The target is a bacterial DUF86 domain-containing protein.

Target sequence: MPRDDRLTLELMLDTANRLRGLARQVGRRAFDEDDVARLASLHLIQRLGEGASRLSADFRAAHPEFPWAEMIGMRNRIVHGYDDLDPDVVWRVAAEDVEPVIAGLERSLAQRPAD

Starting minibinder: MKKRRVFTLTRPEDGIEAEVIVVKDGDKLVEIKIEFEYKGKVYVYELEGDKVTISPKNDPNEKEVLLFLADFYLEGLPEFN

Co-folded model of the target and the binder:
């Protein structure tokens, strides 16, 4: 794994852990009723998608278990329109969809460093 | 058990500084207050229990202020984890 990909994965794992932690700390009501908490979550989701785009094409091709298209697609939607995002979708990403991403990132970083 | 922390965050991009108070009960956020000055006005976000307030209301800088608050909120929660 190239050094640049490893650094990006480390940042992505930190970002994904923060997203999951935020959802656990504030609960579903905050995503429905608190614009500040929801915007913070959107910022984390955007950063995660930016990380997915920065990873090498070789890494993404070798790790098809990640939902690359969905992550990059969510980032693109957030960049083009904060105001119209469905809180139900944001909540599901933060509370549920992030879990397999965290697990995948942990497995990738536990692998042997790039030669 | 409730844990309370008071701290200051500074945005590196523009030097805007906020005072942040966070109270958590186990994993649950019970209280957060974020206060900062921008363009000569003081802005305050408060969460107490289930009630959220942002002051001043109907402010012409509202979109910028919400983005600053989201940044401070995001950076404040990890410090308390």
């Amino acid at each position: 794994m190239p050094r640049d990909d490893r650094l990006t994965l480390e940042l992505m794992l930190d970002t994904a852990n923060r997203l999951r932690g935020l959802a656990r700390q504030v609960g579903r009501r905050a995503f429905d009723e608190d614009d500040v908490a929801r915007l913070a979550s959107l910022h984390l989701i955007q950063r995660l998608g930016e990380g997915a785009s920065r990873l090498s094409a070789d890494f993404r091709a070798a790790h098809p278990e990640f939902p690359w298209a969905e992550m990059i697609g969510m980032r693109n939607r957030i960049v083009h329109g904060y105001d119209d995002l469905d809180p139900d979708v944001v909540w599901r990403v933060a509370a549920e969809d992030v879990e397999p991403v965290i697990a995948g990132l942990e497995r990738s970083l536990a692998q042997r460093p790039a030669d | 058990m409730k844990k309370r922390r008071v701290f200051t965050l500074t945005r590196p991009e523009d030097g805007i500084e906020a005072e942040v108070i966070v109270v958590k009960d186990g994993d649950k956020l019970v209280e957060i207050k974020i206060e900062f000055e921008y363009k000569g006005k003081v802005y305050v976000y408060e969460l107490e229990g289930d009630k959220v307030t942002i002051s001043p209301k109907n402010d012409p800088n509202e979109k910028e202020v919400l983005l600053f608050l989201a940044d401070f909120y995001l950076e404040g929660l990890p410090e308390f984890n």

All structures and binding effects here were predicted by computer, and none is an experimental finding.

## Mutant 1: positions 27 and 47

We began with glutamate in place of the binder's Asp27 and lysine in place of Leu47, which sharply decreased predicted affinity. Asp27, in a loop, had only grazed the target's Gln25, and Leu47, on strand 4, had no lasting contact. The mutant could not be placed reliably on the target, a result those sparse contacts did not explain. The starting design remained the parent.

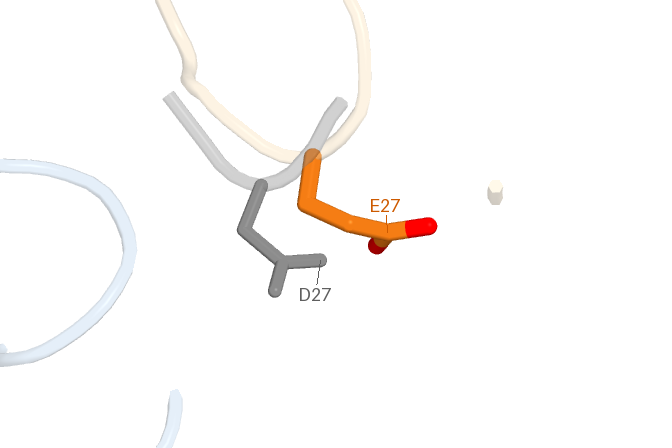
Glutamate in place of Asp27, laid onto the parent's pose, with the old side chain gray and the new one orange; target residues, blue in these close-ups, are too distant to appear. Here and below, any dashes link polar atoms that lie close in one sampled model; the text goes by what most predictions agree on, which may be fewer bonds.

## Mutant 2: position 70

Phenylalanine in place of Ala70 was, by prediction, a probable impairment, and a large one. This alanine on the binder's helix had rested against the target's Leu39 and Ala40, and the mutant found no convincing binding position. A methyl group lets helices approach closely, whereas a rigid ring may have wedged them apart.

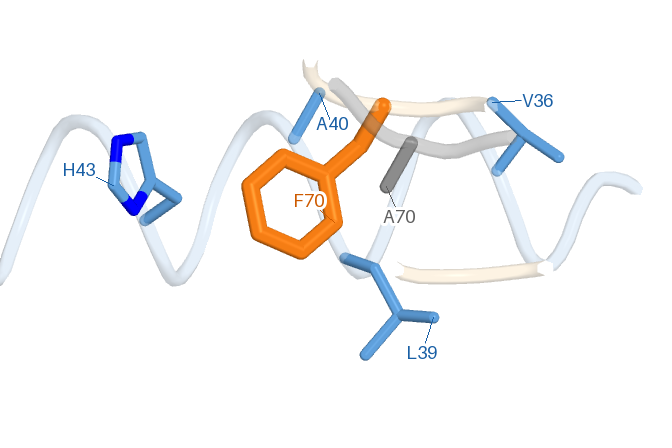
Phenylalanine in place of Ala70, beside target Val36, Leu39, Ala40 and His43.

## Mutant 3: positions 63 and 69

It seemed from the model that serine in place of Lys63, with isoleucine in place of Leu69, left affinity lower. On the parent's helix, Lys63 had formed a salt bridge with the target's Asp83, and Leu69 had leaned on its Val36. The mutant's placement was uncertain. Serine carries no charge, and isoleucine branches close to the backbone, which suits a helix less well, so either could have contributed.

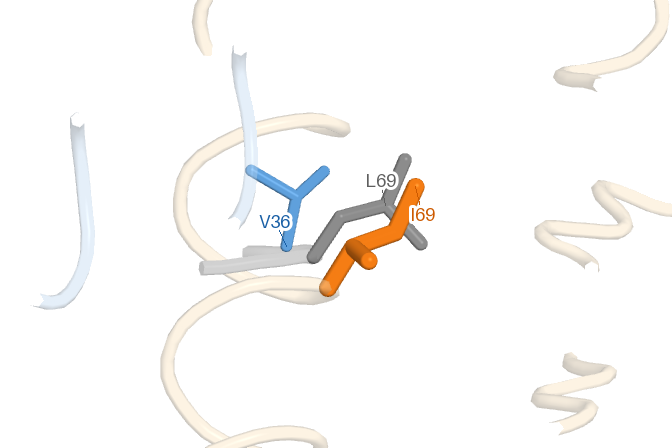
Isoleucine in place of Leu69, next to target Val36.

## Mutant 4: position 70

With tyrosine in place of Ala70, the binder was expected to bind far worse. The alanine's snug fit against the target's Leu39 and Ala40 again gave way to an unresolved complex. Adding a hydroxyl to the ring was no remedy, which suggested that the inflexible aromatic shape was the trouble.

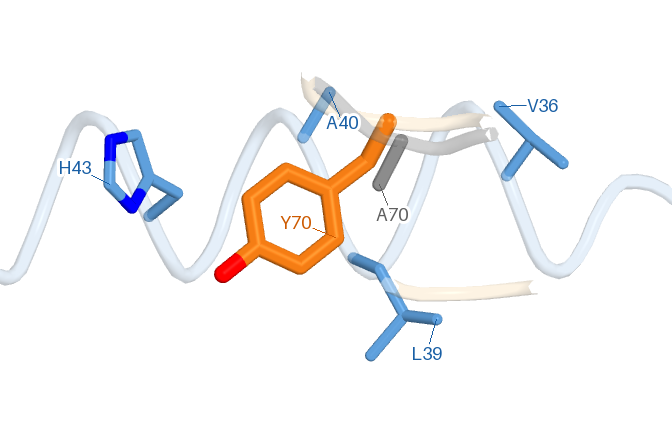
Tyrosine in place of Ala70, among target Val36, Leu39, Ala40 and His43.

## Mutant 5: positions 66 and 73

Serine in place of Leu66 and phenylalanine in place of Tyr73 together decreased predicted affinity. Both sat on the binder's helix, where Leu66 had brushed the target's Asp35, Val36 and Leu39, and Tyr73 had lain against Leu22, Val36 and Ala37. No dependable pose emerged. One mutation removed nonpolar surface and the other a hydroxyl, and their effects could not be separated.

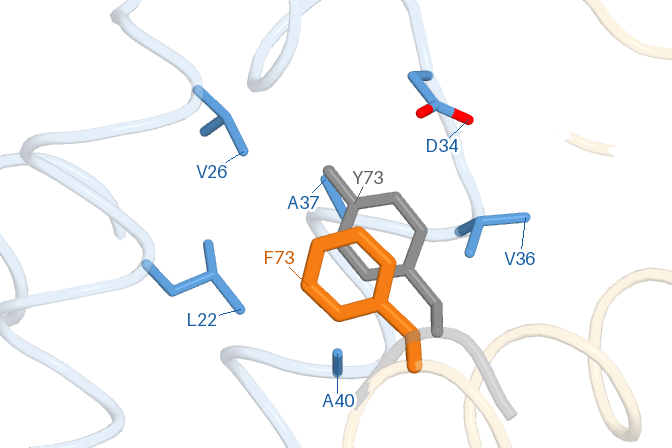
Phenylalanine in place of Tyr73, with target Leu22, Val26, Asp34, Val36, Ala37 and Ala40.

## Mutant 6: positions 50 and 71

Leucine in place of both Asp50 and Asp71 came out of the calculation as a probable severe impairment. The binder's loop residue Asp50 had lain against the target's Arg29 and formed a salt bridge with it, while Asp71, on the helix, had just reached His43. The model could not settle on a complex. Leucine cannot balance an arginine's charge, which offered one explanation, though the mutation at 71 may also have mattered.

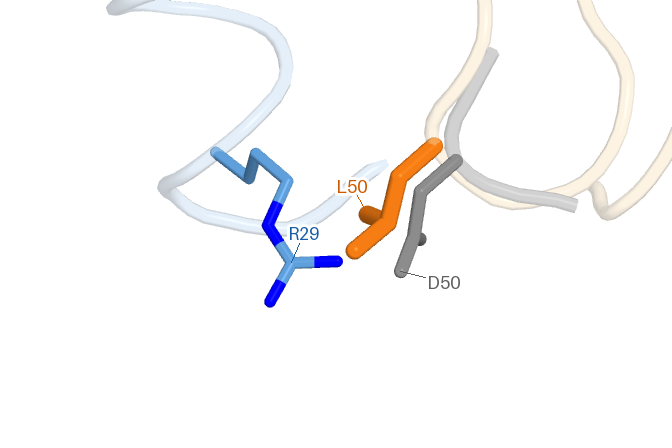
Leucine in place of Asp50, laid onto the parent's pose near target Arg29.

## Mutant 7: positions 63 and 74

It appeared that arginine in place of Lys63, with aspartate in place of Leu74, left modelled affinity much lower. In the parent, Lys63 had paired with the target's Asp83. Leu74 had packed against the target's Arg18 and Leu44, with its backbone hydrogen-bonded to Arg18. The mutant had no trustworthy pose. Arginine preserved the charge at 63, so the likelier cause, though untested alone, was an acid pushed into a largely nonpolar contact.

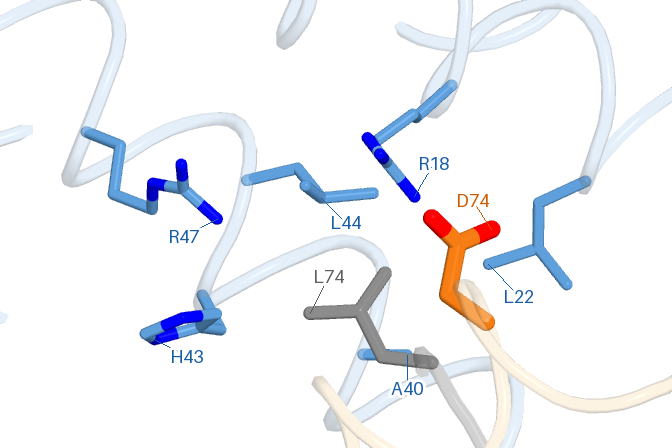
Aspartate in place of Leu74, surrounded by target Arg18, Leu22, Ala40, His43, Leu44 and Arg47.

## Mutant 8: position 78

With lysine in place of Pro78, the binder was predicted to bind far better. The proline, at the end of the binder's helix, had scarcely met the target's Arg18. Lysine packed against it, despite bringing two positive charges close together. Its long hydrocarbon stem may have supplied useful contact, or removing proline may have eased the helix backbone. This mutant became the parent.

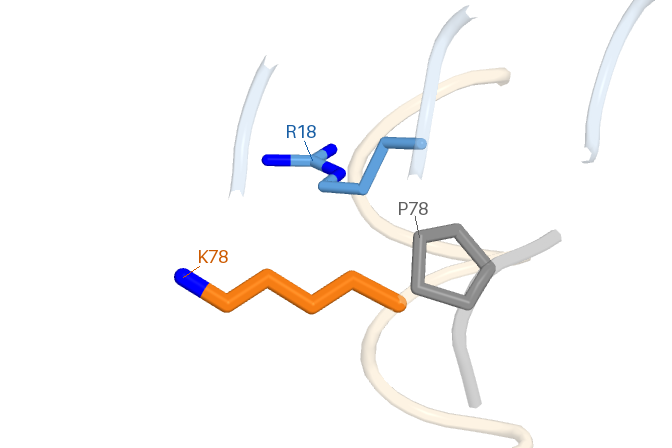
Lysine in place of Pro78, alongside target Arg18.

## Mutant 9: positions 24 and 47

Methionine in place of Lys24 and lysine in place of Leu47 increased predicted affinity. On the binder's strand 2, methionine settled against the target's Gln25, which Lys24 had only skimmed. Lys47 came lightly up to the target's Asp34, where leucine had made no regular contact.

Elsewhere, the binder's Leu29 gained a backbone-to-backbone hydrogen bond with Gln25 and packing against Val26, and its Lys28 bonded to the backbone of the target's Arg24. The binder's Lys63 lost its bridge to Asp83, and Leu66 its packing on Asp35. A closer fit between the binder's sheet and the target may have outweighed those losses. Both mutations were carried forward, with neither singled out as the cause.

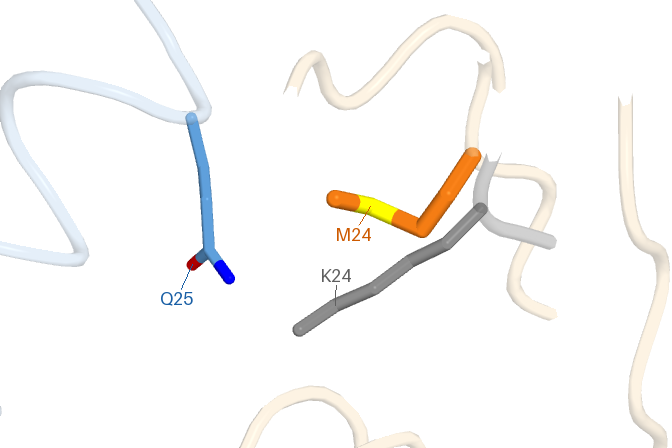
Methionine in place of Lys24, next to target Gln25.

## Mutant 10: positions 30 and 67

Alanine in place of Val30, with histidine in place of Leu67, was computed to be a probable improvement. Position 30, on strand 3, stayed clear of the target either way. On the helix, Leu67 had been in glancing contact with the target's Leu39 and His43, whereas histidine packed against the first and hydrogen-bonded to the second. A ring with polar nitrogens seemed suited to this mixed surface, although the alanine could have helped indirectly. The binder's Glu75 lost its salt bridge to the target's Arg18. Both mutations passed into the new parent.

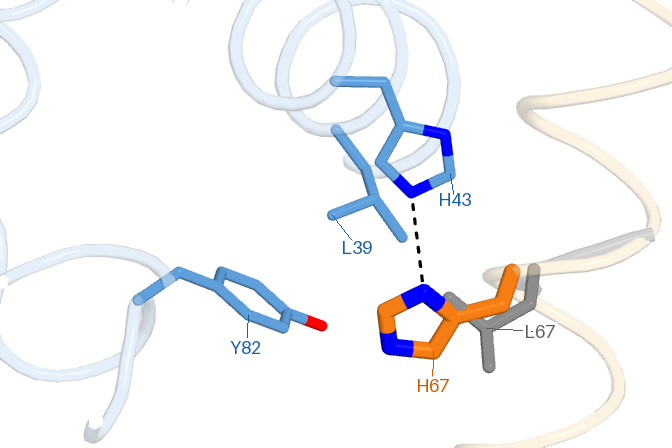
Histidine in place of Leu67, with target Leu39, His43 and Tyr82.

## Mutant 11: positions 71 and 73

It seemed that glutamate in place of Asp71, with asparagine in place of Tyr73, left predicted affinity far lower. In this parent, Asp71 hydrogen-bonded to the target's His43, and Tyr73 covered its Leu22, Val36 and Ala37. The mutant could not be positioned with any certainty. A small polar amide is a poor match for that hydrophobic patch, making asparagine the stronger suspect.

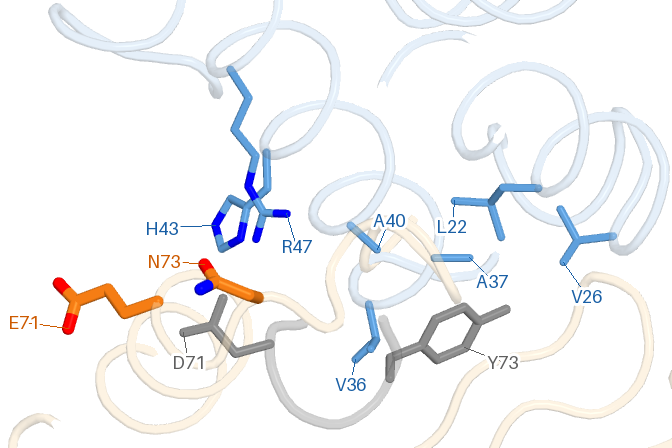
Asparagine in place of Tyr73 and glutamate in place of Asp71, laid onto the parent's pose near target Leu22, Val26, Val36, Ala37, Ala40, His43 and Arg47.

## Mutant 12: positions 70 and 71

With lysine in place of Ala70 and glutamate in place of Asp71, the binder was expected to bind about the same. Lysine kept the alanine's contacts with the target's Leu39 and Ala40 and extended to His43, while glutamate gave up the aspartate's hydrogen bond to His43. The binder's His67 lost its hold on Leu39 and His43, but its Leu74 gained packing on His43, and its Leu29 on Gln25.

Gains and losses may have cancelled, and the parent was retained. Position 70 could apparently take a long side chain, perhaps because lysine bends where a ring cannot. Glutamate's presence here also pointed further toward asparagine as the previous mutant's problem.

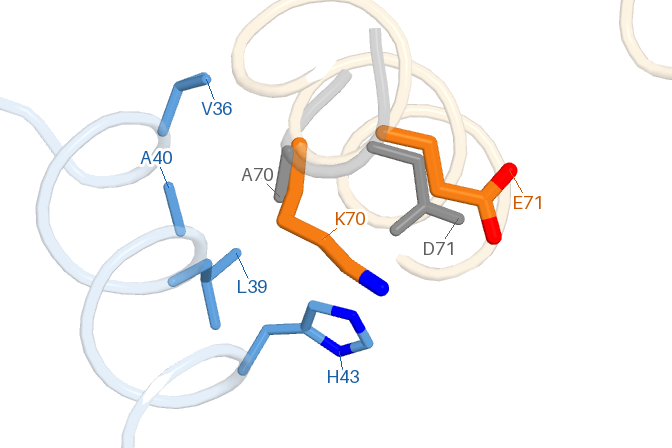
Lysine in place of Ala70 and glutamate in place of Asp71, beside target Val36, Leu39, Ala40 and His43.

## Mutant 13: position 67

Phenylalanine in place of His67 decreased predicted affinity. The new ring rested on the target's His43, but the histidine's hydrogen bond to that residue and its packing on Leu39 were gone. The return of the salt bridge from the binder's Glu75 to Arg18 did not compensate. This single mutation suggested that histidine's polarity or smaller size mattered, beyond simply having a ring.

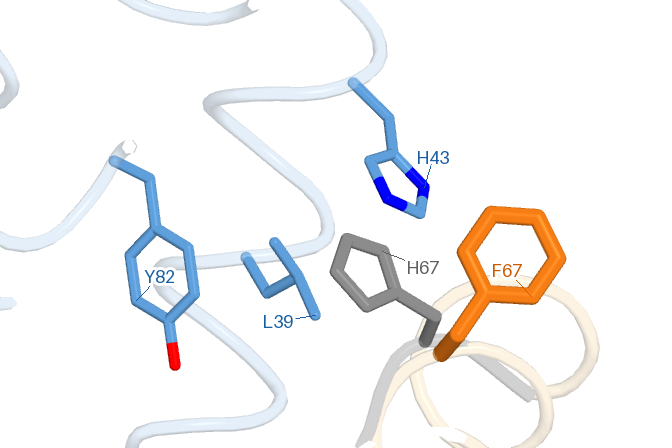
Phenylalanine in place of His67, near target Leu39, His43 and Tyr82.

## Mutant 14: positions 28 and 29

Arginine in place of Lys28, with tyrosine in place of Leu29, was modelled as a probable impairment. On the binder's strand 3, arginine just reached the target's Arg24 and Gln25, where lysine had brushed Gln25. Tyrosine packed on Gln25 and made a hydrogen bond to it involving the backbone, but lacked the leucine's backbone-to-backbone pairing and its contact with Val26.

The binder's Met24 came off Gln25, and its Asp50 lost the bridge to Arg29. New links appeared from its Asp27 to Gln25, Lys47 to Asp34 and His67 to Tyr82. The bulkier pair may have shifted the sheet into a poorer fit.

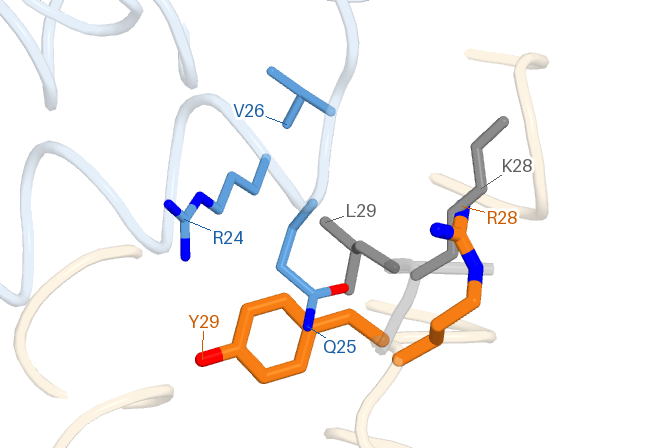
Tyrosine in place of Leu29 and arginine in place of Lys28, with target Arg24, Gln25 and Val26.

## Mutant 15: positions 27 and 52

It appeared that glutamate in place of Asp27, with alanine in place of Val52, left computed affinity about where it was. Either acid merely grazed the target's Gln25, and alanine on strand 5 still packed against its Asp34, as valine had. The binder's Glu75 regained its bridge to Arg18, without evident benefit, and the parent stood. Both mutations of the first mutant had now been accommodated in other settings, so its result may have depended on their combination or on the earlier parent.

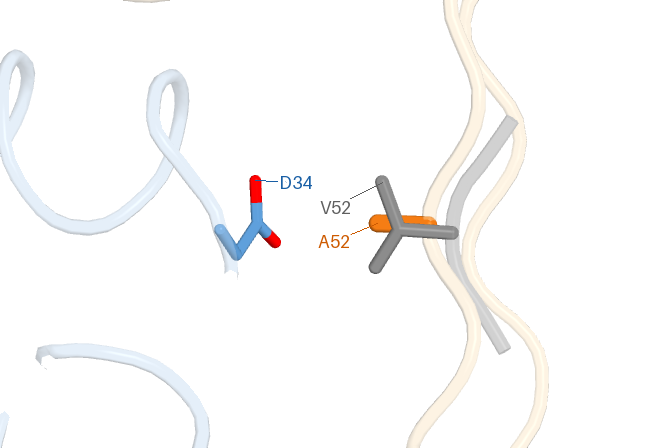
Alanine in place of Val52, next to target Asp34.

## Mutant 16: positions 75 and 78

With glutamine in place of Glu75 and arginine in place of Lys78, the binder was predicted to bind much as before. Glutamine, like glutamate, made only faint contact with the target's Arg18. Arginine preserved the lysine's packing on Arg18, along with the nearby like charges, and added a salt bridge to the target's Asp14. Either long basic side chain seemed to serve at 78, and neither mutation was kept.

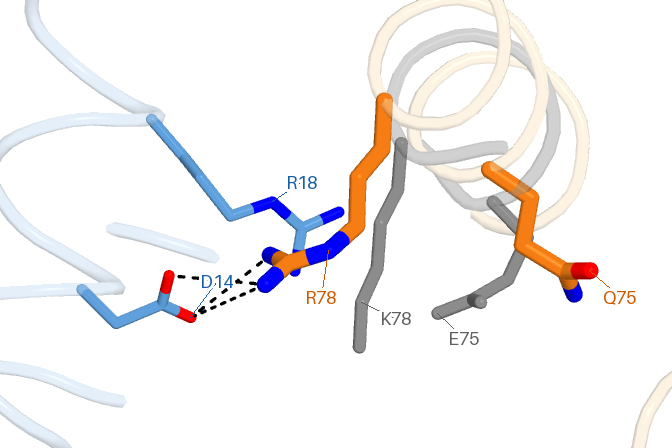
Arginine in place of Lys78 and glutamine in place of Glu75, with target Asp14 and Arg18.

## Mutant 17: positions 52 and 67

Alanine in place of Val52 and valine in place of His67 decreased predicted affinity. Position 52 kept its packing against the target's Asp34, and the binder's Lys47 gained a salt bridge there. Valine at 67, however, hardly reached the target's Leu39 and His43 and could not replace the hydrogen bond. Since alanine at 52 had been tolerated earlier, losing histidine was the likelier cause.

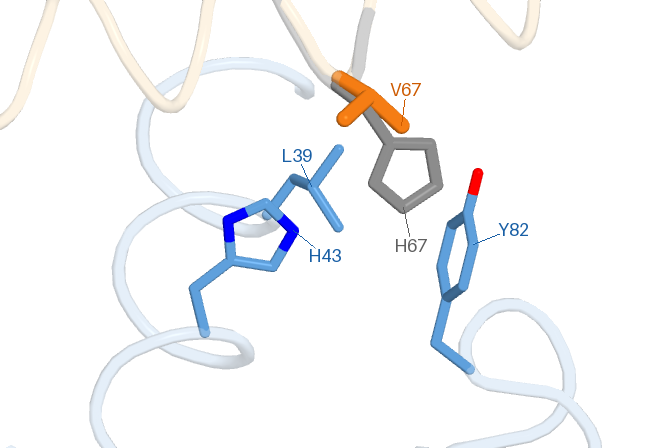
Valine in place of His67, near target Leu39, His43 and Tyr82.

## Mutant 18: position 62

Arginine in place of Glu62 was, by prediction, a probable wash. Neither side chain at this position on the binder's helix made sustained contact with the target, which may explain why even a reversal of charge mattered so little. The parent stayed unchanged.

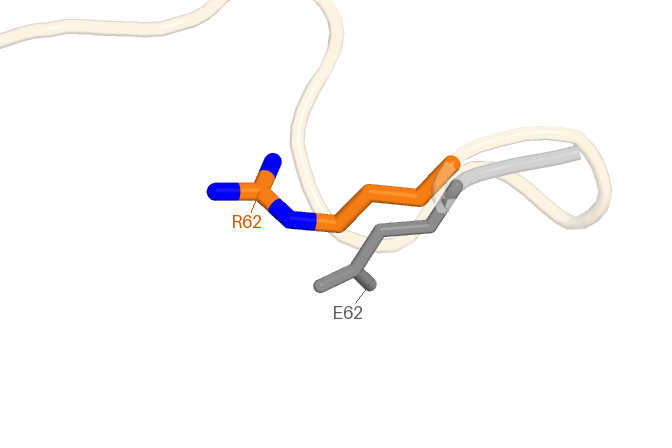
Arginine in place of Glu62, with no target residue near enough to draw.

## The design and its target

The best design overall was mutant 10, carrying Met24, Ala30, Lys47, His67 and Lys78. It was predicted to bind far better than the starting design, with a confidently modelled interface.

Final sequence: MKKRRVFTLTRPEDGIEAEVIVVMDGDKLAEIKIEFEYKGKVYVYEKEGDKVTISPKNDPNEKEVLHFLADFYLEGLKEFN

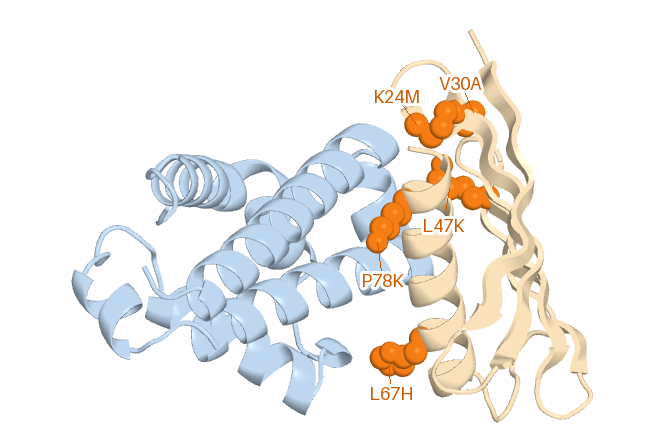
The whole final complex, with the target pale blue, the binder pale orange and the side chains that differ from the start as orange spheres.

The predictions favored a binder helix with a nonpolar face against the target's Leu22, Val36, Ala37, Leu39, Ala40 and Leu44. Leucines at 66, 69 and 74, tyrosine at 73 and alanine at 70 supplied that face, though flexible lysine at 70 was tolerated in one pairing. Beside it, they favored histidine at 67, which joined Asp71 in hydrogen bonding to the target's His43, and a long basic side chain at 78 lying against Arg18.

On the binder's sheet and loops, the favored arrangement put Met24 and Leu29 against the target's Gln25 and Val26, with the backbone of Leu29 paired to that of Gln25. It set the acidic Asp50 opposite Arg29, Tyr45 against Val36 and hydrogen-bonded to Asp34, and a small nonpolar residue at 52 against Asp34.

The predictions argued most directly against aromatic rings at 70, phenylalanine at 67 and proline at 78. Paired mutations also cautioned against small polar or acidic residues at 66, 73 and 74, valine at 67, added bulk at 28 and 29, and removal of the acid at 50. Extra salt bridges were no assurance of stronger predicted binding, which appeared to depend more on close packing and well-placed hydrogen bonds.